# Point mutations in a minibinder against a Belliella thioredoxin

The starting design was a helical minibinder of 70 residues, modelled against the thiol-disulfide isomerase-like thioredoxin of Belliella. All structures were predicted, and all effects on binding were judged from those predictions rather than measured.

Target sequence: MLQELKTDTLQNLIKENEKVVVQYGATWCGNCRIMKPKMKRLSNDYEGITFLYVDAEKLPESRKLASVTNLPTFATFSGGSLVNQIQTNKEEALKTLIDEIANN

Starting binder sequence: GLTQEQREYFLEQVRAFKKKLDELIAEGASEEEIEKLFSQHDEMNRLYFKEQGFSEEQREELMAMYDLVV

Predicted complex (target, then binder):
């Protein structure tokens, strides 16, 4: 399941969940609309990983937890810390990012 | 809500973007060229939405129109 955050609470969620994947996006972002269904599909392929969508213009404190300079940005968190991030339109690159935290 | 003029302007821009996208695809453009076109259109929308001060509901209405075209 891909959960969209309504409140600026990503800090809490990365502390409460051992493995987290975030898609940072915004309403104006067509690339984000392309990638969001791919994130949703991938969320069904992994157990023990929390998949989140964060609007980077509405949720500034959640945005600060990664280096979001362009959208979409995908970030992985493990044990409460940022592990890696990428900007991509390719599902294969997104899967590789997620696999990095899924294997540990 | 949105004025008819605001809707027509946005739709004109989305259709122009779609035409350019279809042309690039037909020409066999690289994935990088296609990504650049999307990024340029995304930036245009970011500025337009900011300058107009659209509410969340108005932005969702516009992007529903985007989804029908693109």
């Amino acid at each position: 399941m891909l959960q969209e955050l309504k409140t600026d609470t990503l800090q809490n969620l990365i502390k409460e969940n051992e493995k987290v994947v975030v898609q940072y996006g915004a309403t104006w972002c067509g690339n984000c609309r392309i990638m969001k269904p791919k994130m949703k599909r991938l969320s069904n392929d992994y157990e023990g990983i929390t998949f989140l969508y964060v609007d980077a213009e509405k949720l500034p404190e959640s945005r600060k937890l990664a280096s979001v300079t362009n959208l979409p940005t995908f970030a992985t968190f493990s044990g409460g810390s940022l592990v890696n991030q990428i900007q991509t339109n390719k599902e294969e690159a997104l899967k590789t990012l997620i696999d990095e935290i899924a294997n540990n | 809500g949105l004025t008819q003029e605001q809707r027509e302007y946005f739709l004109e821009q989305v259709r122009a973007f779609k035409k350019k996208l279809d042309e690039l695809i037909a020409e066999g453009a690289s994935e990088e060229e296609i990504e650049k076109l999307f990024s340029q259109h995304d930036e245009m929308n970011r500025l337009y939405f900011k300058e107009q001060g659209f509410s969340e509901e108005q932005r969702e209405e516009l992007m529903a129109m985007y989804d029908l075209v693109v």

The binder met the target with its second and third helices. The second ran from the target's loop at Asn89 and Lys90, past Asn31 and Ile34, to Trp28. The third lay against the target's Thr27 and Gly30 and formed salt bridges with Arg33, Glu57 and Lys58. Each mutant was made from, and compared with, the best design so far, termed the baseline.

## Asp42Ile

The binder's Asp42 lay against the target's Trp28 and Cys29 and hydrogen-bonded to the backbone of Gly30 and Asn31, as well as to the Asn31 side chain. Relative to the baseline, Asp42Ile was predicted to be detrimental to binding. The mutant could not be placed reliably. Backbone amides at the start of a helix suit a carboxylate, and isoleucine probably left them without a partner.

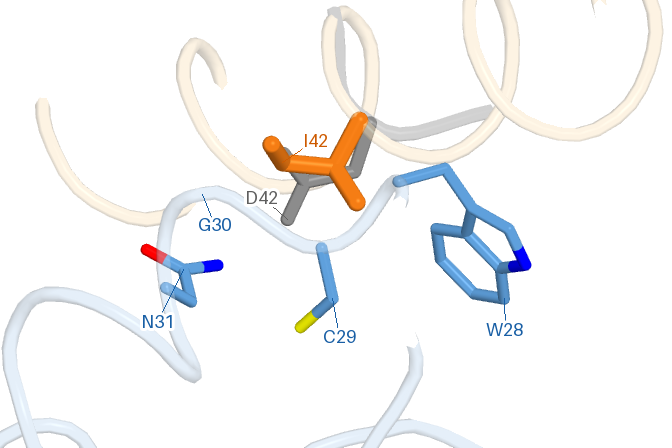
Asp42Ile laid onto the baseline pose near target Trp28 to Asn31, with the old side chain gray, the new one orange and target residues blue. Only one of the repeated predictions is pictured each time, with dashes for its possible hydrogen bonds; only those that persist from model to model count as bonds in the text.

## Asp42Gln

The same aspartate, bonded to the target's Gly30 and Asn31, was next replaced by glutamine. The modelled grip was looser than before, and the binding mode was uncertain. Glutamine can accept hydrogen bonds but is longer and uncharged, which suggested that polarity alone was insufficient.

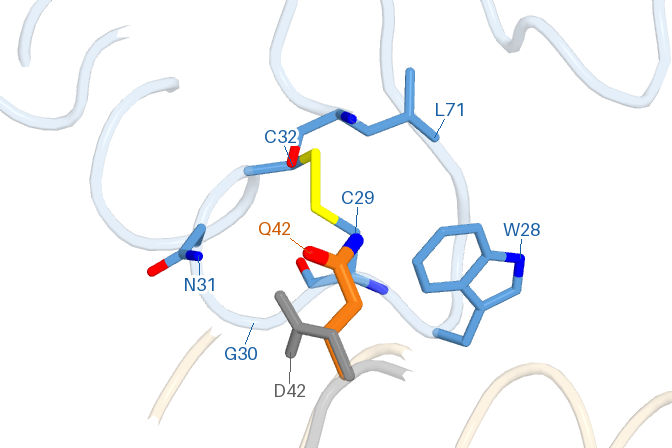
Asp42Gln superimposed on the baseline pose, with target Trp28 to Cys32 and Leu71.

## Glu56Gly

Glu56, in the binder's third helix, formed a salt bridge with the target's Lys58. Against the baseline, Glu56Gly lost on predicted binding, and no dependable arrangement emerged. Glycine removes the charge and tends to destabilize helices, and either effect could have been responsible.

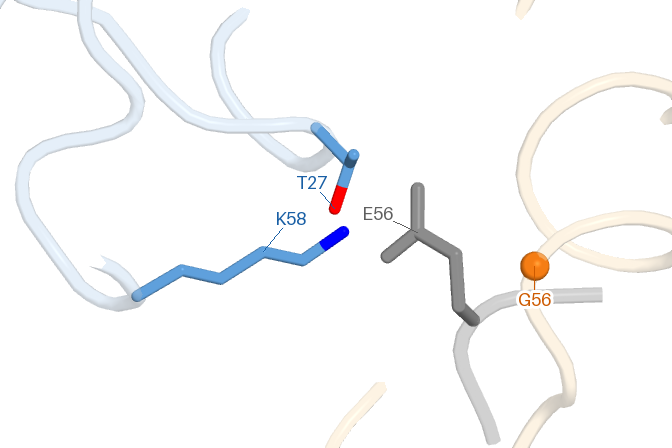
Glu56Gly with target Thr27 and Lys58.

## Phe49Tyr

The binder's Phe49 rested on the target's Trp28. In the model, Phe49Tyr appeared to leave the binder worse at binding, with its position in doubt. The added hydroxyl may have been crowded or lacked a polar partner.

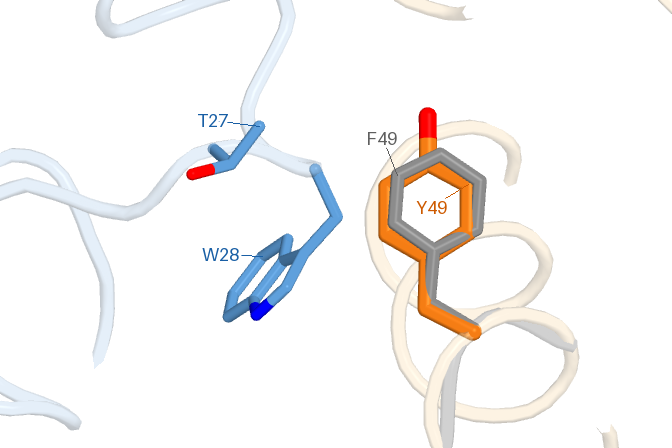
Phe49Tyr laid onto the baseline pose beside target Thr27 and Trp28.

## Ile25Lys

Ile25, in the binder's first helix, had no consistent contact with the target. Ile25Lys was predicted to benefit binding and became the baseline. The lysine made no lasting contact either, and the salt bridge from binder Arg59 to target Glu57 disappeared. The contacts therefore did not explain the gain.

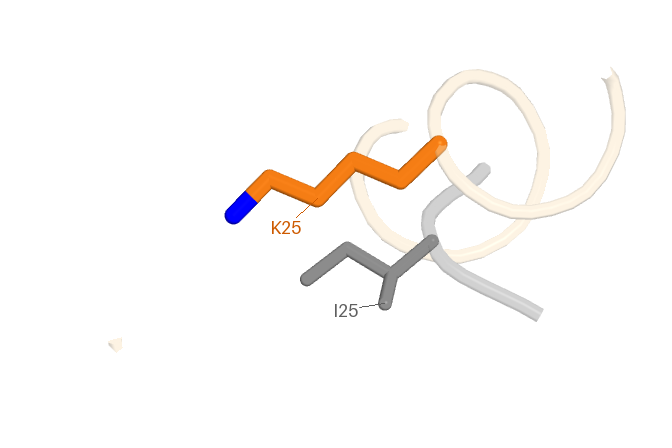
Ile25Lys, with no target residue near enough to be drawn.

## Met63His

In the new baseline, the binder's Met63 lay against the target's Arg33. With Met63His, the computed grip was far looser, and the complex was poorly defined. Flexible methionine can follow an arginine's aliphatic stem, which a rigid, polar ring probably did less well.

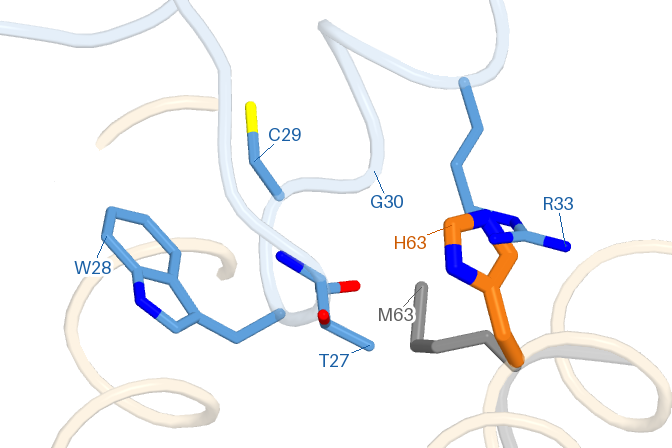
Met63His superimposed on the baseline pose, with target Thr27 to Gly30 and Arg33.

## Asp67Trp

The binder's Asp67 was salt-bridged to the target's Arg33. Asp67Trp lost heavily to the baseline on predicted binding and gave no trustworthy placement. The charge pair was no longer possible, and the large indole may also have crowded the site.

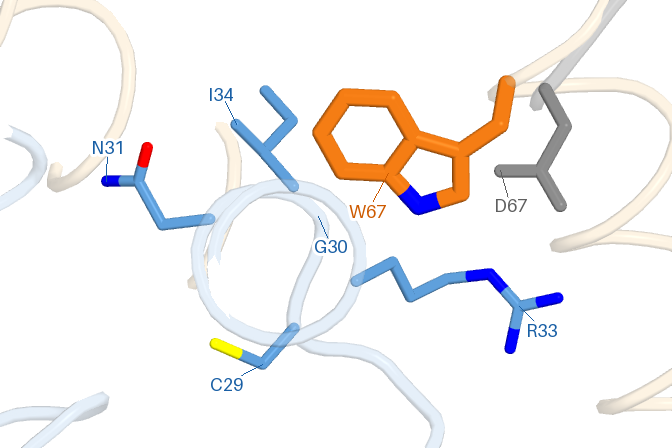
Asp67Trp laid onto the baseline pose near target Cys29 to Asn31, Arg33 and Ile34.

## Glu60Ile

The binder's Glu60 also paired with the target's Arg33 in this baseline. Glu60Ile appeared to make the binder worse at binding in the model, which did not settle on an orientation. Isoleucine cannot balance the arginine's charge, a plausible cause of the decline.

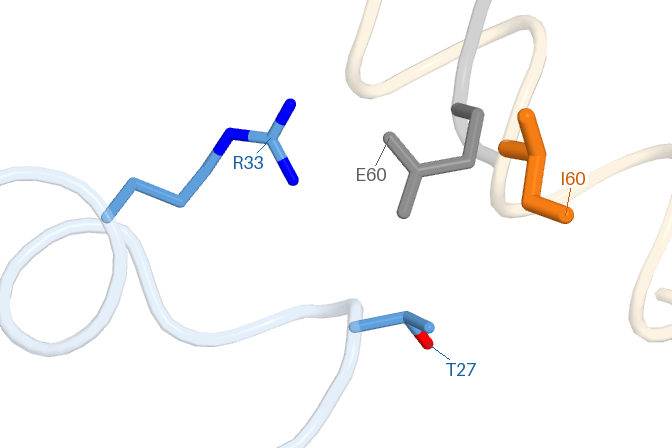
Glu60Ile with target Thr27 and Arg33.

## Asp67Ala

Asp67, the binder's other acidic partner for target Arg33, was then shortened to alanine. This mutation was predicted to be detrimental, again without a reliable complex. Since both a small and a large neutral residue fared worse, the missing carboxylate was the likely common cause, with bulk perhaps adding to tryptophan's greater penalty.

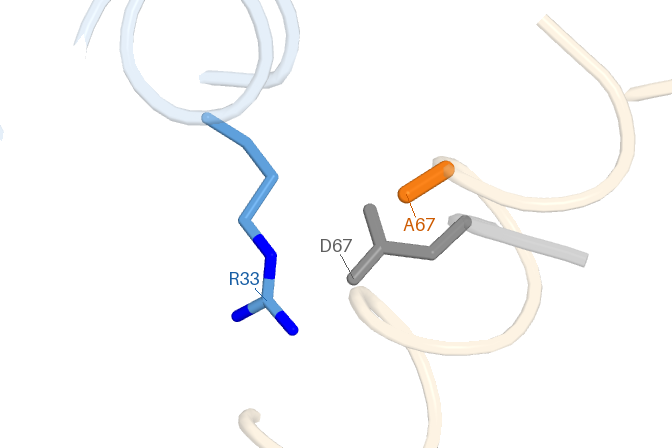
Asp67Ala with target Arg33.

## Glu35Arg

Glu35, in the binder's second helix, touched the target's Asn89. The modelled grip of Glu35Arg was far tighter than before, and the mutation was carried forward. The arginine extended along the target's Gln87, Thr88 and Asn89. Binder Glu31 gained hydrogen bonds to Thr88 and the Asn89 backbone, and binder Arg59 gained one to target Thr27. The longer side chain probably covered this polar loop better and helped seat its neighbour.

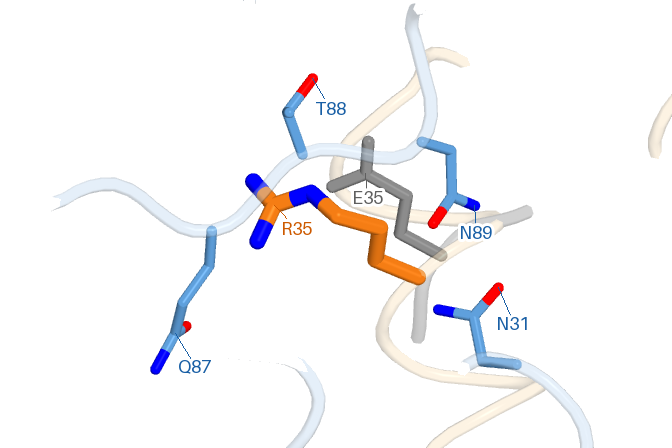
Glu35Arg with target Asn31, Gln87, Thr88 and Asn89.

## Ser39Asn

The binder's Ser39 now hydrogen-bonded to the target's Asn70. Ser39Asn roughly tied with the baseline on predicted binding and was not retained. The asparagine only grazed the target's Asn70 and Leu71, suggesting that the serine's bond contributed little.

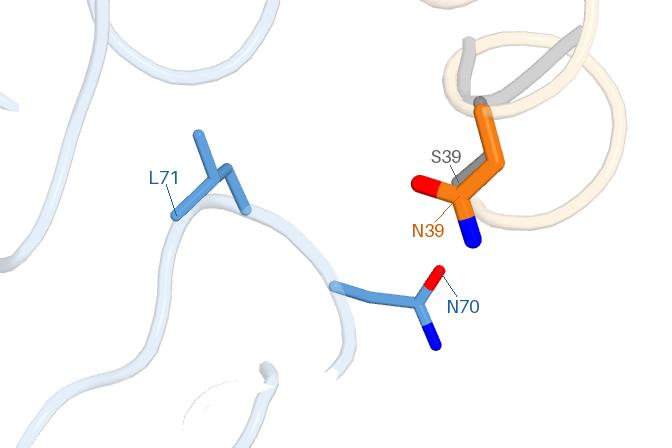
Ser39Asn with target Asn70 and Leu71.

## Ala64Glu

Ala64, in the binder's third helix, made only marginal contact with the target's Arg33. In the model, Ala64Glu left the binder better at binding, and it joined the baseline. The glutamate's contact was equally faint, with no salt bridge. Extra negative charge near the arginine may have helped, although the contacts did not establish this.

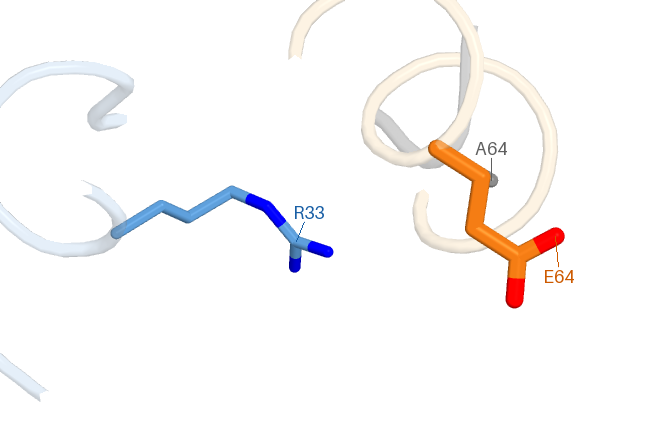
Ala64Glu with target Arg33.

## Asp42Tyr

The binder's Asp42 still lay against the target's Trp28 and Cys29 and bonded to the Gly30 and Asn31 backbone. Asp42Tyr was predicted to be strongly detrimental, and its placement was unresolved. Together with isoleucine and glutamine, tyrosine pointed to a need for a short, negatively charged acceptor.

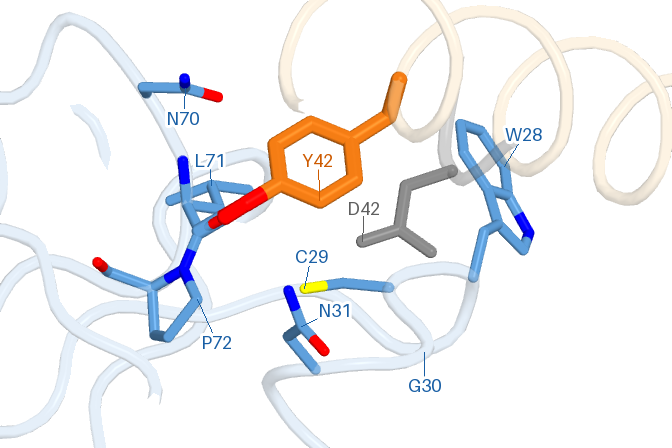
Asp42Tyr with target Trp28 to Asn31 and Asn70 to Pro72.

## Glu31Arg

The binder's Glu31 hydrogen-bonded to the target's Thr88 and Asn89 backbone and leaned on Lys90. The computed grip of Glu31Arg was much looser than before. The arginine still touched Lys90, bringing like charges together, but made neither hydrogen bond. Binder Ser39 lost its bond to Asn70, Asn45 left Trp28, and Arg59 exchanged its bond to Thr27 for simple packing. Both the missing acceptor and repulsion probably contributed.

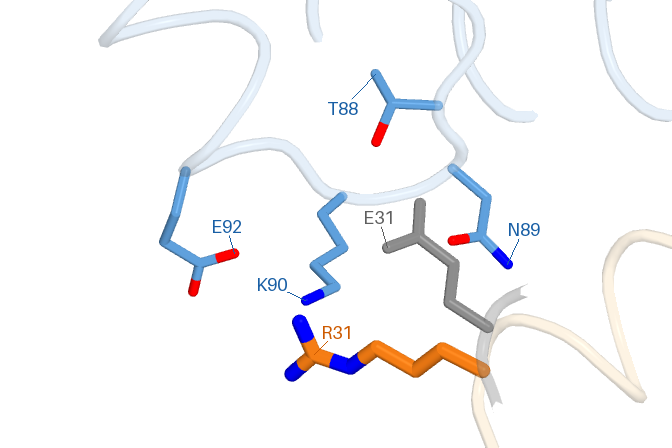
Glu31Arg with target Thr88, Asn89, Lys90 and Glu92.

## Glu31Leu

The same glutamate, bonded to the target's Thr88 and Asn89, was also changed to leucine. Glu31Leu lost by a wide margin on predicted binding. Leucine kept only the packing against Lys90, while binder Asn45 again left Trp28 and Arg59 lost its bond to Thr27. As a neutral residue also fared badly, loss of the carboxylate explained both mutants better than repulsion alone.

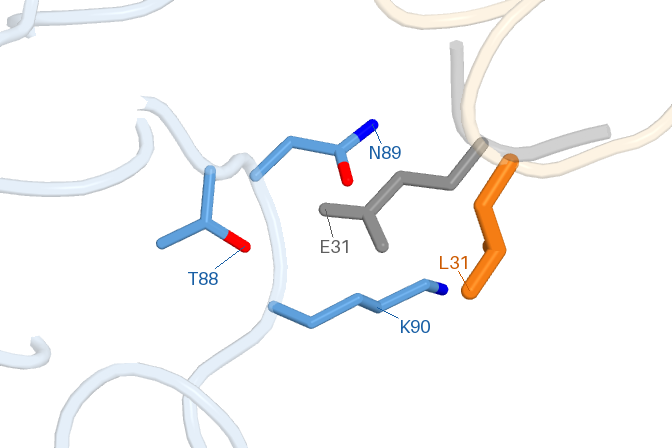
Glu31Leu with target Thr88, Asn89 and Lys90.

## Phe38Ala

The binder's Phe38 covered the target's Asn31 and Ile34. Phe38Ala appeared to leave the modelled binder far worse at binding, with no credible docked position. A methyl group presumably could not replace the ring's nonpolar contact.

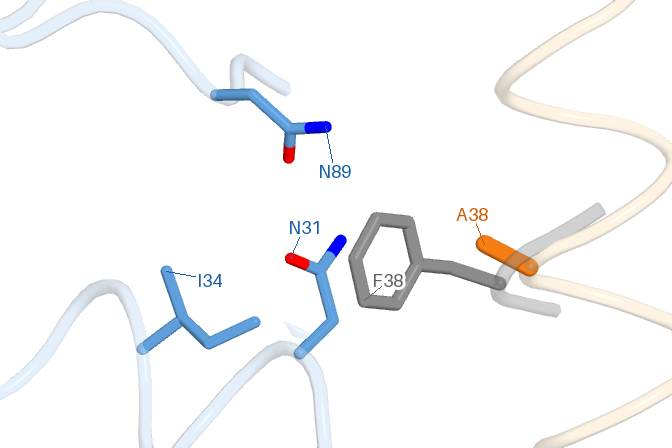
Phe38Ala laid onto the baseline pose near target Asn31, Ile34 and Asn89.

## The design carrying Ile25Lys + Glu35Arg + Ala64Glu

The best design combined these mutations. Its interface was modelled with confidence, and its predicted binding was far better than that of the start, with Glu35Arg providing the largest step.

Final binder sequence: GLTQEQREYFLEQVRAFKKKLDELKAEGASEEEIRKLFSQHDEMNRLYFKEQGFSEEQREELMEMYDLVV

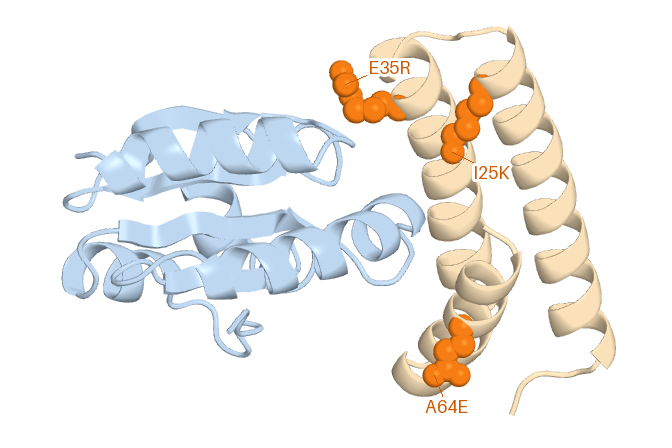
The final complex, with the target pale blue, the binder pale orange and the mutated side chains as orange spheres.

## What the target wants from a binder

Along the binder's second helix, the predictions favored a short carboxylate at position 42 for the target's Gly30 and Asn31 backbone, flanked by phenylalanines at 38 over Ile34 and at 49 on Trp28. The target's loop from Gln87 to Lys90 was best served by glutamate at binder position 31 and arginine at 35. On the third helix, they favored acidic residues at 60, 64 and 67 and methionine at 63 around target Arg33, with glutamate at 56 facing Lys58. Position 39 accepted serine or asparagine, and lysine at 25 helped for reasons unexplained.

The predictions argued against removing the carboxylates at binder positions 31, 42, 56, 60 and 67, putting a ring at 42, 63 or 67, truncating Phe38, or adding a hydroxyl to Phe49.